The binder covered a sheet face, a strand edge and the adjoining loops of the target, an ABC-type transport auxiliary lipoprotein component domain-containing protein. The 92-residue minibinder paired a short strand with that edge and laid its first helix across the face. All structures and binding effects here came from computation, not measurement.

Target sequence: MFRMLPLVVLLVSACAGAEPRYLIDPPDVTGQTRLAVSTIEVRQVSLPTYAEGSDILLEDADGALMPVKSAAWADDPVRAVTLALADQMGRASNATVAAEPWPLEDSPDISVHVRVTAMVARADGTFDLTGQYAVSSFNKVVRERISRFDISTPMPETTPTGIARATSQSVTALSDQILTALRR

Starting binder, the first reference: DEDFQYYDFENPTAHMSDEEVKWIANFMIDKAFHKYGNDAEKIRKYFELKLEHMFRQYEEMGKIKDEEDREHVLRSMAKMREEMEKALRAAQ

Predicted structure:
Amino acid sequence: MFRMLPLVVLLVSACAGAEPRYLIDPPDVTGQTRLAVSTIEVRQVSLPTYAEGSDILLEDADGALMPVKSAAWADDPVRAVTLALADQMGRASNATVAAEPWPLEDSPDISVHVRVTAMVARADGTFDLTGQYAVSSFNKVVRERISRFDISTPMPETTPTGIARATSQSVTALSDQILTALRR
Amino acid sequence: DEDFQYYDFENPTAHMSDEEVKWIANFMIDKAFHKYGNDAEKIRKYFELKLEHMFRQYEEMGKIKDEEDREHVLRSMAKMREEMEKALRAAQ
């Protein structure tokens, strides 16, 4: 009769509530793109519904998106992607870049609107970021455009850290594409 | 029409999803309010000219190949007008 384990079961239950949180945190920028504009507003990024929650998702062999166990995003992904994109664009250019709401009295020279249609850690070890961005140009400073992007980033580790790194690198790649389109 | 700036659409498609339609409409609405504040008459006129330009650009790029494509684009434009009218009502 082995009824001497009820206390051990209680202790295990007390430890079940904590889980690590992961940032979308792109790396330091190593160069600058010269733009014809001085100020850029990044509007709140639209993400697919499955990417808006705190779960870090990984595609399984059957194509289903499954939460990675004992892991979550540290911040709301919509907010995190928006701020990371604005920060990267600002660090990588001569422009002042801020996420909405625009903090300065005068309107920005341009606004950037991003719609993500796919944000997926694939079973094959790639991270896909697909969608469109639009540039609104106040006072005709640059040509207005609606462009598509299809970014695929290597994800050598399918761990929460590996997914977060690939997500961050994908945001950097998107920043670089937008800045290249705005280059002087 | 000296205030108009045409969009440069990269790879448009006649069969836009409802999500894409709303996203494009909100982009146009945001710019319209920036240019004209709450002047509903000017905003409606601006919006119609943008929709007419979009339709002509889709035609010129060969993206409207048959009556099904045409009907879908016209239906998408009607949804974009609906989004603009919602935004005008919310601003009053």
């Amino acid at each position: 009769m082995f009824r001497m384990l009820p206390l051990v079961v209680l202790l295990v239950s007390a430890c079940a509530g904590a889980e690590p949180r992961y940032l979308i945190d792109p790396p330091d920028v190593t160069g600058q793109t010269r733009l014809a504009v001085s100020t850029i507003e990044v509007r709140q990024v639209s993400l697919p519904t499955y990417a808006e929650g705190s779960d870090i998702l990984l595609e399984d062999a059957d194509g289903a998106l499954m939460p990675v166990k004992s892991a979550a995003w540290a911040d709301d992904p919509v907010r995190a992607v928006t701020l990371a994109l604005a920060d990267q664009m600002g660090r990588a250019s001569n422009a002042t870049v801020a996420a909405e709401p625009w903090p300065l009295e005068d309107s920005p020279d341009i606004s950037v609107h991003v719609r993500v249609t796919a944000m997926v850690a694939r079973a094959d070890g790639t991270f896909d970021l697909t969608g469109q961005y639009a540039v609104s140009s106040f006072n005709k400073v640059v040509r207005e455009r609606i462009s598509r992007f299809d970014i695929s980033t290597p994800m050598p580790e399918t761990t929460p850290t590996g997914i977060a790194r690939a997500t961050s690198q994908s945001v950097t790649a998107l920043s670089d594409q937008i800045l290249t389109a705005l280059r002087r | 029409d000296e205030d108009f700036q045409y969009y440069d659409f990269e790879n448009p498609t006649a069969h836009m999803s409802d999500e894409e339609v709303k996203w494009i409409a909100n982009f146009m609405i945001d710019k319209a309010f920036h240019k004209y504040g709450n002047d509903a008459e000017k905003i409606r006129k601006y919006f119609e000219l943008k929709l007419e330009h979009m339709f002509r650009q889709y035609e010129e790029m060969g993206k409207i190949k048959d009556e099904e494509d045409r009907e879908h684009v016209l239906r998408s434009m009607a949804k974009m007008r609906e989004e603009m009218e919602k935004a005008l009502r919310a601003a009053q």

## Step 1: E19M

Binder Glu19, in the first helix, formed a salt bridge with target Arg115. Predicted affinity after E19M stood far below that of the reference. The variant could not be placed reliably, possibly because neutral methionine gave up the charge pairing.

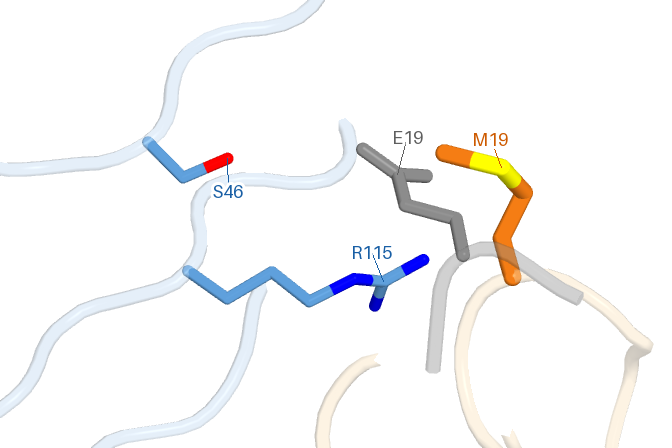
E19M near target Ser46 and Arg115, with the old side chain gray, the new one orange and target residues blue. Only one of the repeated predictions is pictured each time, with dashes for its possible hydrogen bonds; a bond that most other predictions lack is treated as absent in the text.

## Step 2: K50Q

Binder Lys50, in the second helix, formed a salt bridge with target Glu144. Against the reference, K50Q greatly raised predicted affinity and was carried forward. Gln50 made no lasting target contact, but the backbones of binder Asp3 and Tyr6 gained hydrogen bonds to target Lys140 and Arg143. Removing a positive charge may have suited this largely basic surface.

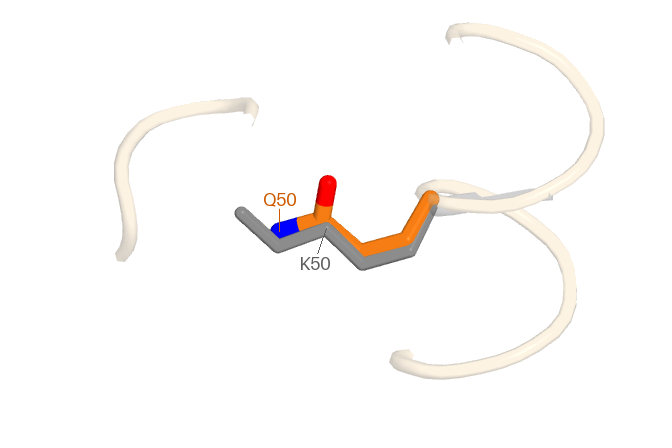
K50Q, with the old binder laid onto the new pose.

## Step 3: D8E

Binder Asp8, in the strand, paired its backbone with target Glu144 and Ile146 and its charge with Arg143. In the model, D8E seemed favorable to binding, and it joined the reference. Glu8 kept the backbone bonds and moved its salt bridge to target Arg145, perhaps helped by its longer reach.

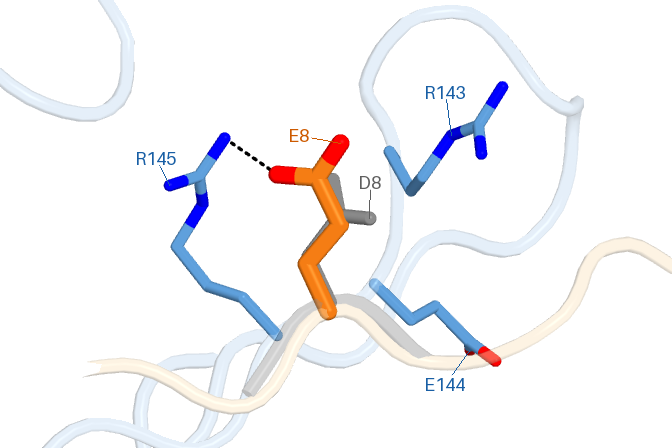
D8E beside target Arg143, Glu144 and Arg145.

## Step 4: Q50E

Binder Gln50 had no steady target partner. The complex bearing Q50E was predicted to be far looser than the reference. No dependable pose emerged, though repulsion from target Glu144 was a plausible cause. Neutral glutamine had outperformed both charged residues here.

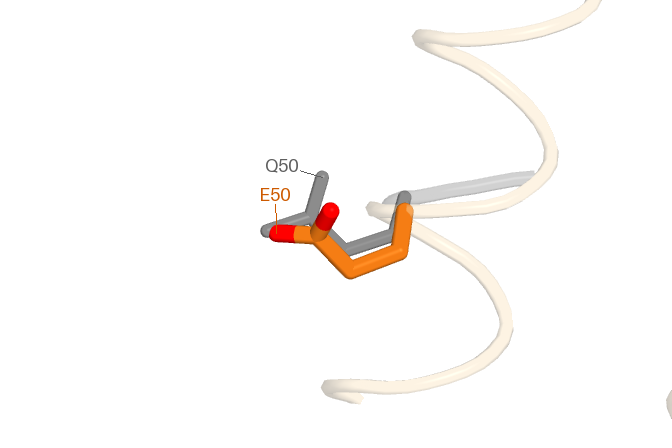
Q50E, with the variant laid onto the earlier design's pose.

## Step 5: Y58F

Binder Tyr58, in the second helix, made no regular contact with the target. Y58F was expected to leave affinity about intact and was not kept. Phe58 also stayed off the interface, suggesting that the hydroxyl mattered little.

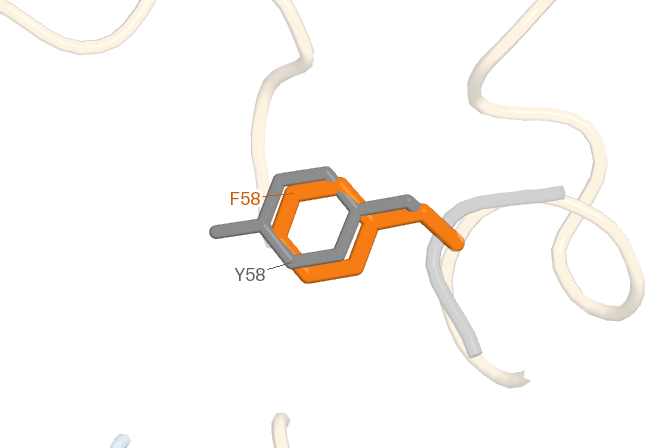
Y58F in the binder.

## Step 6: Y7F

Binder Tyr7, just before the strand, rested against target Glu144. The computed verdict on Y7F was detrimental. Phe7 kept that contact, while binder Lys35 came near the like-charged target Lys140. The hydroxyl appeared useful, although these contacts did not show why.

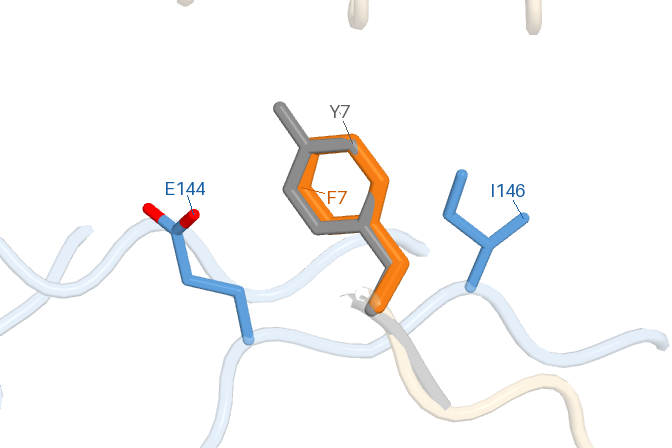
Y7F beside target Glu144 and Ile146.

## Step 7: F27Q

Binder Phe27, in the first helix, covered target Ala134, Ser136 and Ile146. Predicted affinity after F27Q stood about level with the reference, which stayed unchanged. Gln27 still touched target Ala134 and Ile146, so an aromatic ring seemed dispensable.

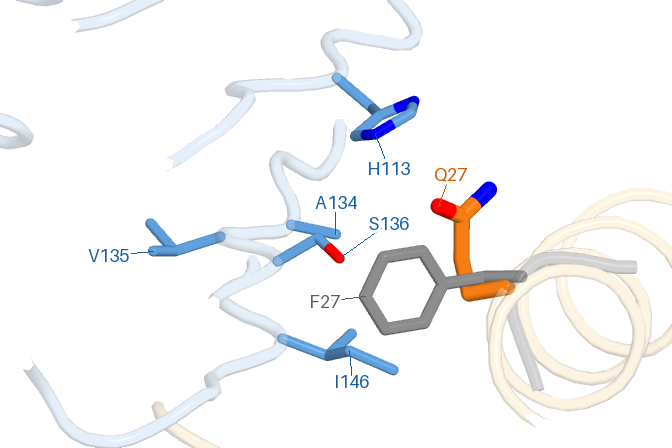
F27Q among target His113, Ala134, Ser136 and Ile146.

## Step 8: H15N

Binder His15 sat in a loop without a consistent target contact. H15N kept modelled affinity near the reference baseline and was set aside. Asn15 found no partner either, which probably explained the indifference.

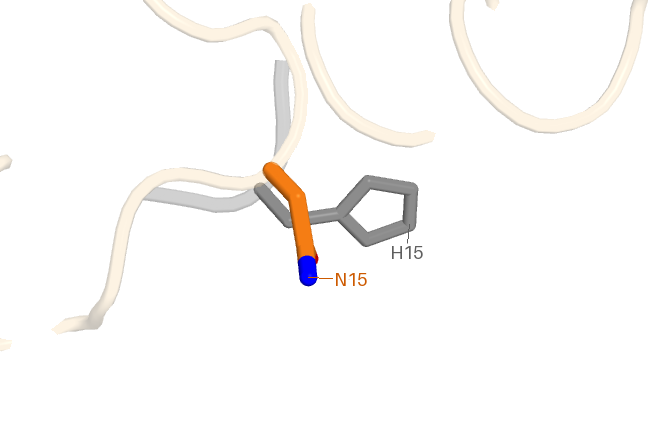
H15N in the binder.

## Step 9: Y6E

Binder Tyr6, in the opening loop, only grazed target Arg143 and Glu144. Placed in the reference, Y6E seemed unfavorable to predicted binding. Glu6 did form a salt bridge with target Arg143, but such a pair may not repay the cost of taking both charges partly out of water.

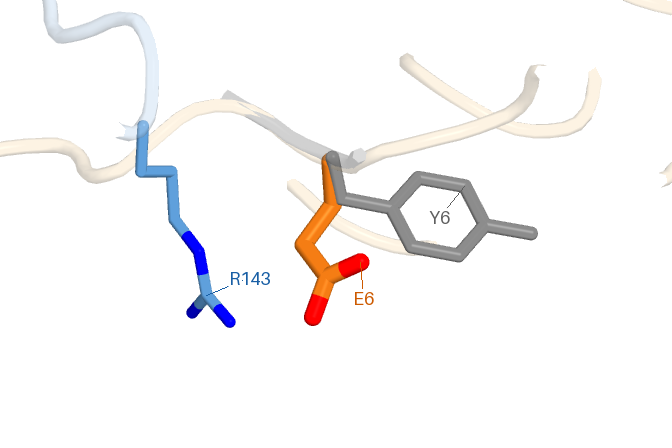
Y6E beside target Arg143.

## Step 10: Y7R

This replacement put arginine where the ring of binder Tyr7 met target Glu144. The modelled complex was likely much looser than the reference. Its pose was uncertain, leaving no contacts to interpret. Together with Y7F, it suggested that the position needed tyrosine's combination of ring and hydroxyl.

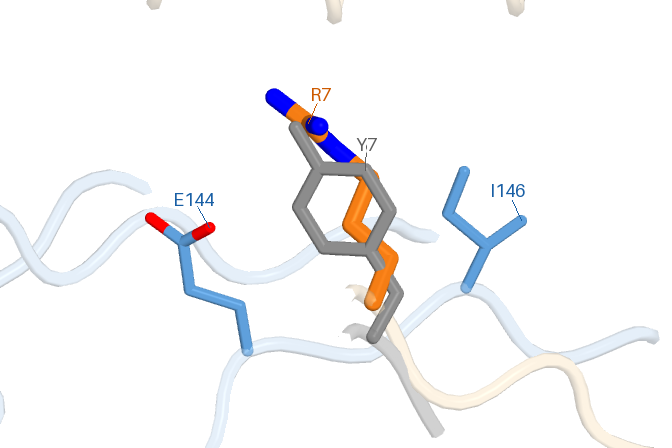
Y7R beside target Glu144 and Ile146.

## Step 11: N11W

Binder Asn11, just past the strand, touched target Arg148 and hydrogen-bonded to its backbone. N11W was expected to lower affinity sharply. Trp11 spread over target Gln132, Ser147 and Arg148 without that bond, and the extra packing apparently could not compensate.

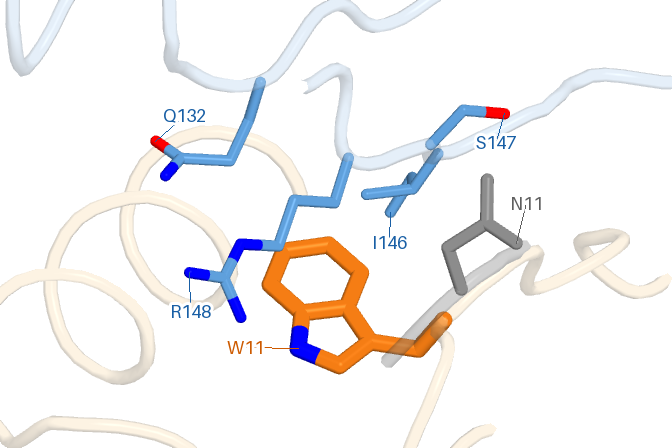
N11W among target Gln132, Ile146, Ser147 and Arg148.

## Step 12: W23R

Binder Trp23, in the first helix, lay against target His113, Arg115, Gln132, Tyr133 and Ala134. The prediction for W23R was strongly detrimental. No trustworthy pose resulted. Arginine probably could not cover the sheet as the broad indole had, and it would have put positive charge beside target Arg115.

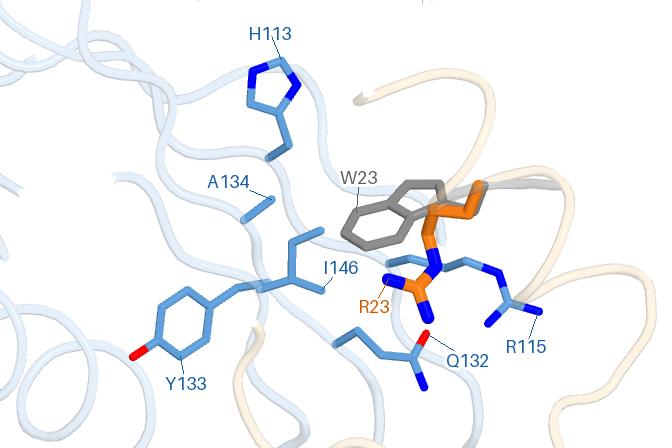
W23R laid onto the earlier design's pose, near target His113, Arg115, Gln132, Tyr133 and Ala134.

## Step 13: N11Y

Tyrosine replaced binder Asn11, the hydrogen-bond partner of the target's Arg148 backbone. Predicted affinity after N11Y stood below that of the reference. Tyr11 bonded to target Gln132 and touched Ile146, Ser147 and Arg148. Both aromatic replacements had lost the bond to the backbone, which a small amide was presumably better shaped to make.

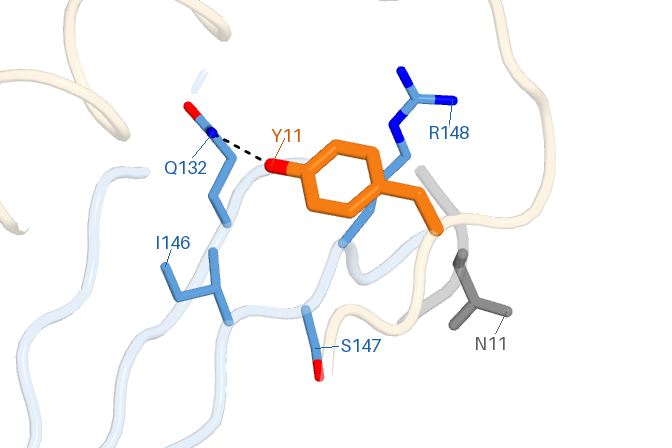
N11Y among target Gln132, Ile146, Ser147 and Arg148.

## Step 14: E10F

Binder Glu10, in the strand, made a salt bridge to target Arg145 and a hydrogen bond to Ser147. Relative to the reference, E10F lowered computed affinity. Phe10 touched both residues and kept the backbone pairing with target Ile146 and Arg148, so the lost polar side-chain bonds were the likely cost.

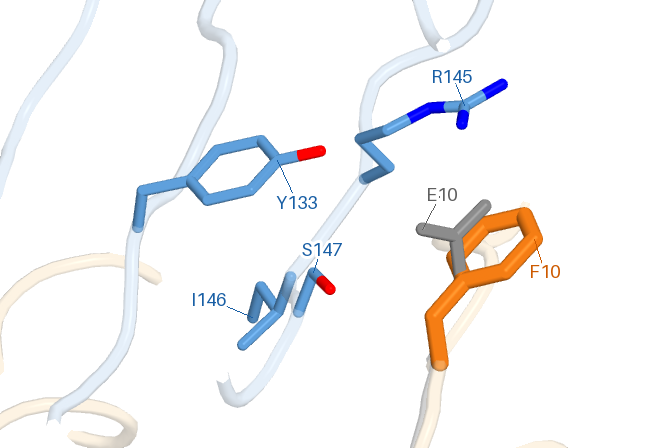
E10F near target Tyr133, Arg145, Ile146 and Ser147.

## Step 15: F27V

Valine replaced binder Phe27 over target Ala134, Ser136 and Ile146. F27V seemed highly favorable to modelled binding and entered the reference. Val27 met target His113 and Ala134, and binder Gln5 gained hydrogen bonds to the target backbone at Val142 and Glu144, although binder Glu8 and Glu10 lost their bridges to target Arg145. A compact nonpolar side chain may have seated the helix better than phenylalanine or glutamine.

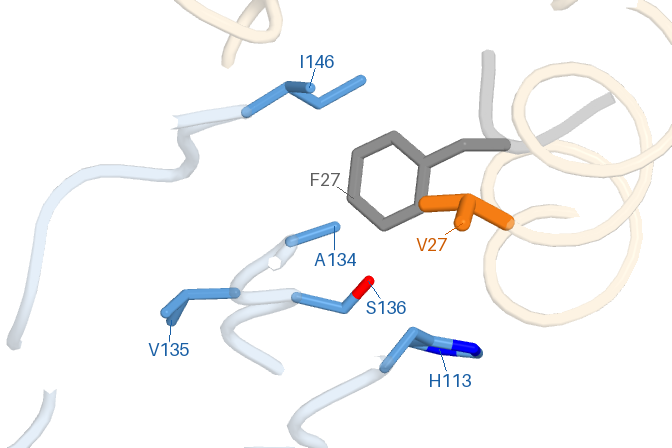
F27V among target His113, Ala134, Ser136 and Ile146.

## Step 16: D30T

Binder Asp30, in the first helix, formed a salt bridge with target Arg43 and touched His113. The complex bearing D30T was predicted to be much like the reference, which was retained. Thr30 kept only the His113 contact, suggesting that the bridge contributed little.

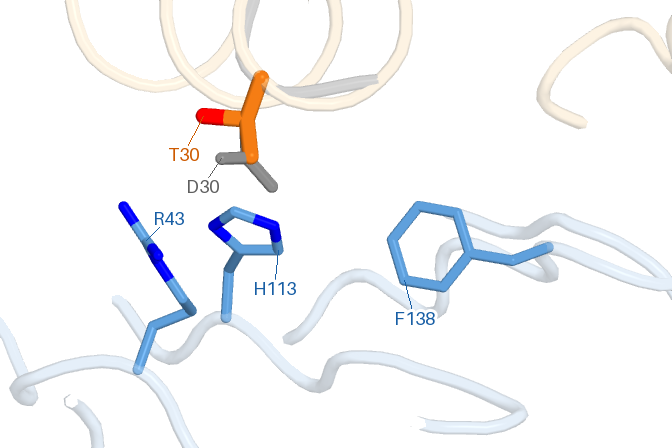
D30T near target Arg43, His113 and Phe138.

## The resulting design

The best design combined K50Q, D8E and F27V. Its predicted binding was far better than the start's, and its interface was modelled with confidence.

Final sequence: DEDFQYYEFENPTAHMSDEEVKWIANVMIDKAFHKYGNDAEKIRKYFELQLEHMFRQYEEMGKIKDEEDREHVLRSMAKMREEMEKALRAAQ

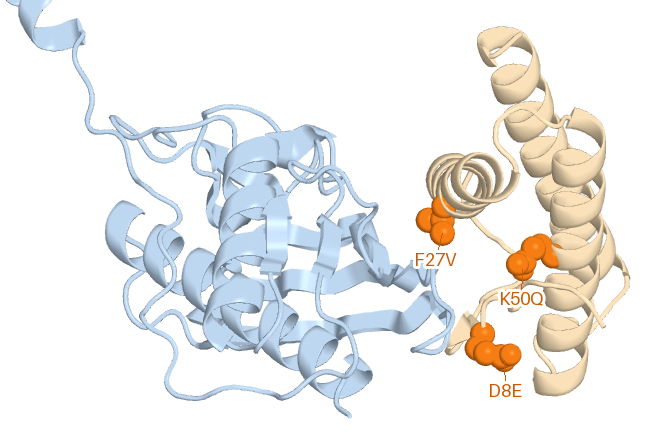
The final complex, with the target pale blue, the binder pale orange and side chains that differ from the start as orange spheres.

The predictions favored a binder strand paired with the target backbone from Glu144 to Arg148, carrying glutamate at binder positions 8 and 10. On either side, they preferred binder Tyr7, which hydrogen-bonded to target Ser136 in the final model, and the small, polar Asn11. On the binder's first helix, they favored acidic Glu19 opposite target Arg115, broad Trp23 across the sheet and compact Val27 over target Ala134. Binder position 50 did best as neutral glutamine, while positions 15, 30 and 58 tolerated the replacements tried.

In the binder, the predictions disfavored arginine at 7 or 23, aromatic rings at 10 or 11, glutamate at 6, methionine at 19 and either charge at 50. Salt bridges appeared to help only in particular places, so adding one was no guarantee of tighter predicted binding.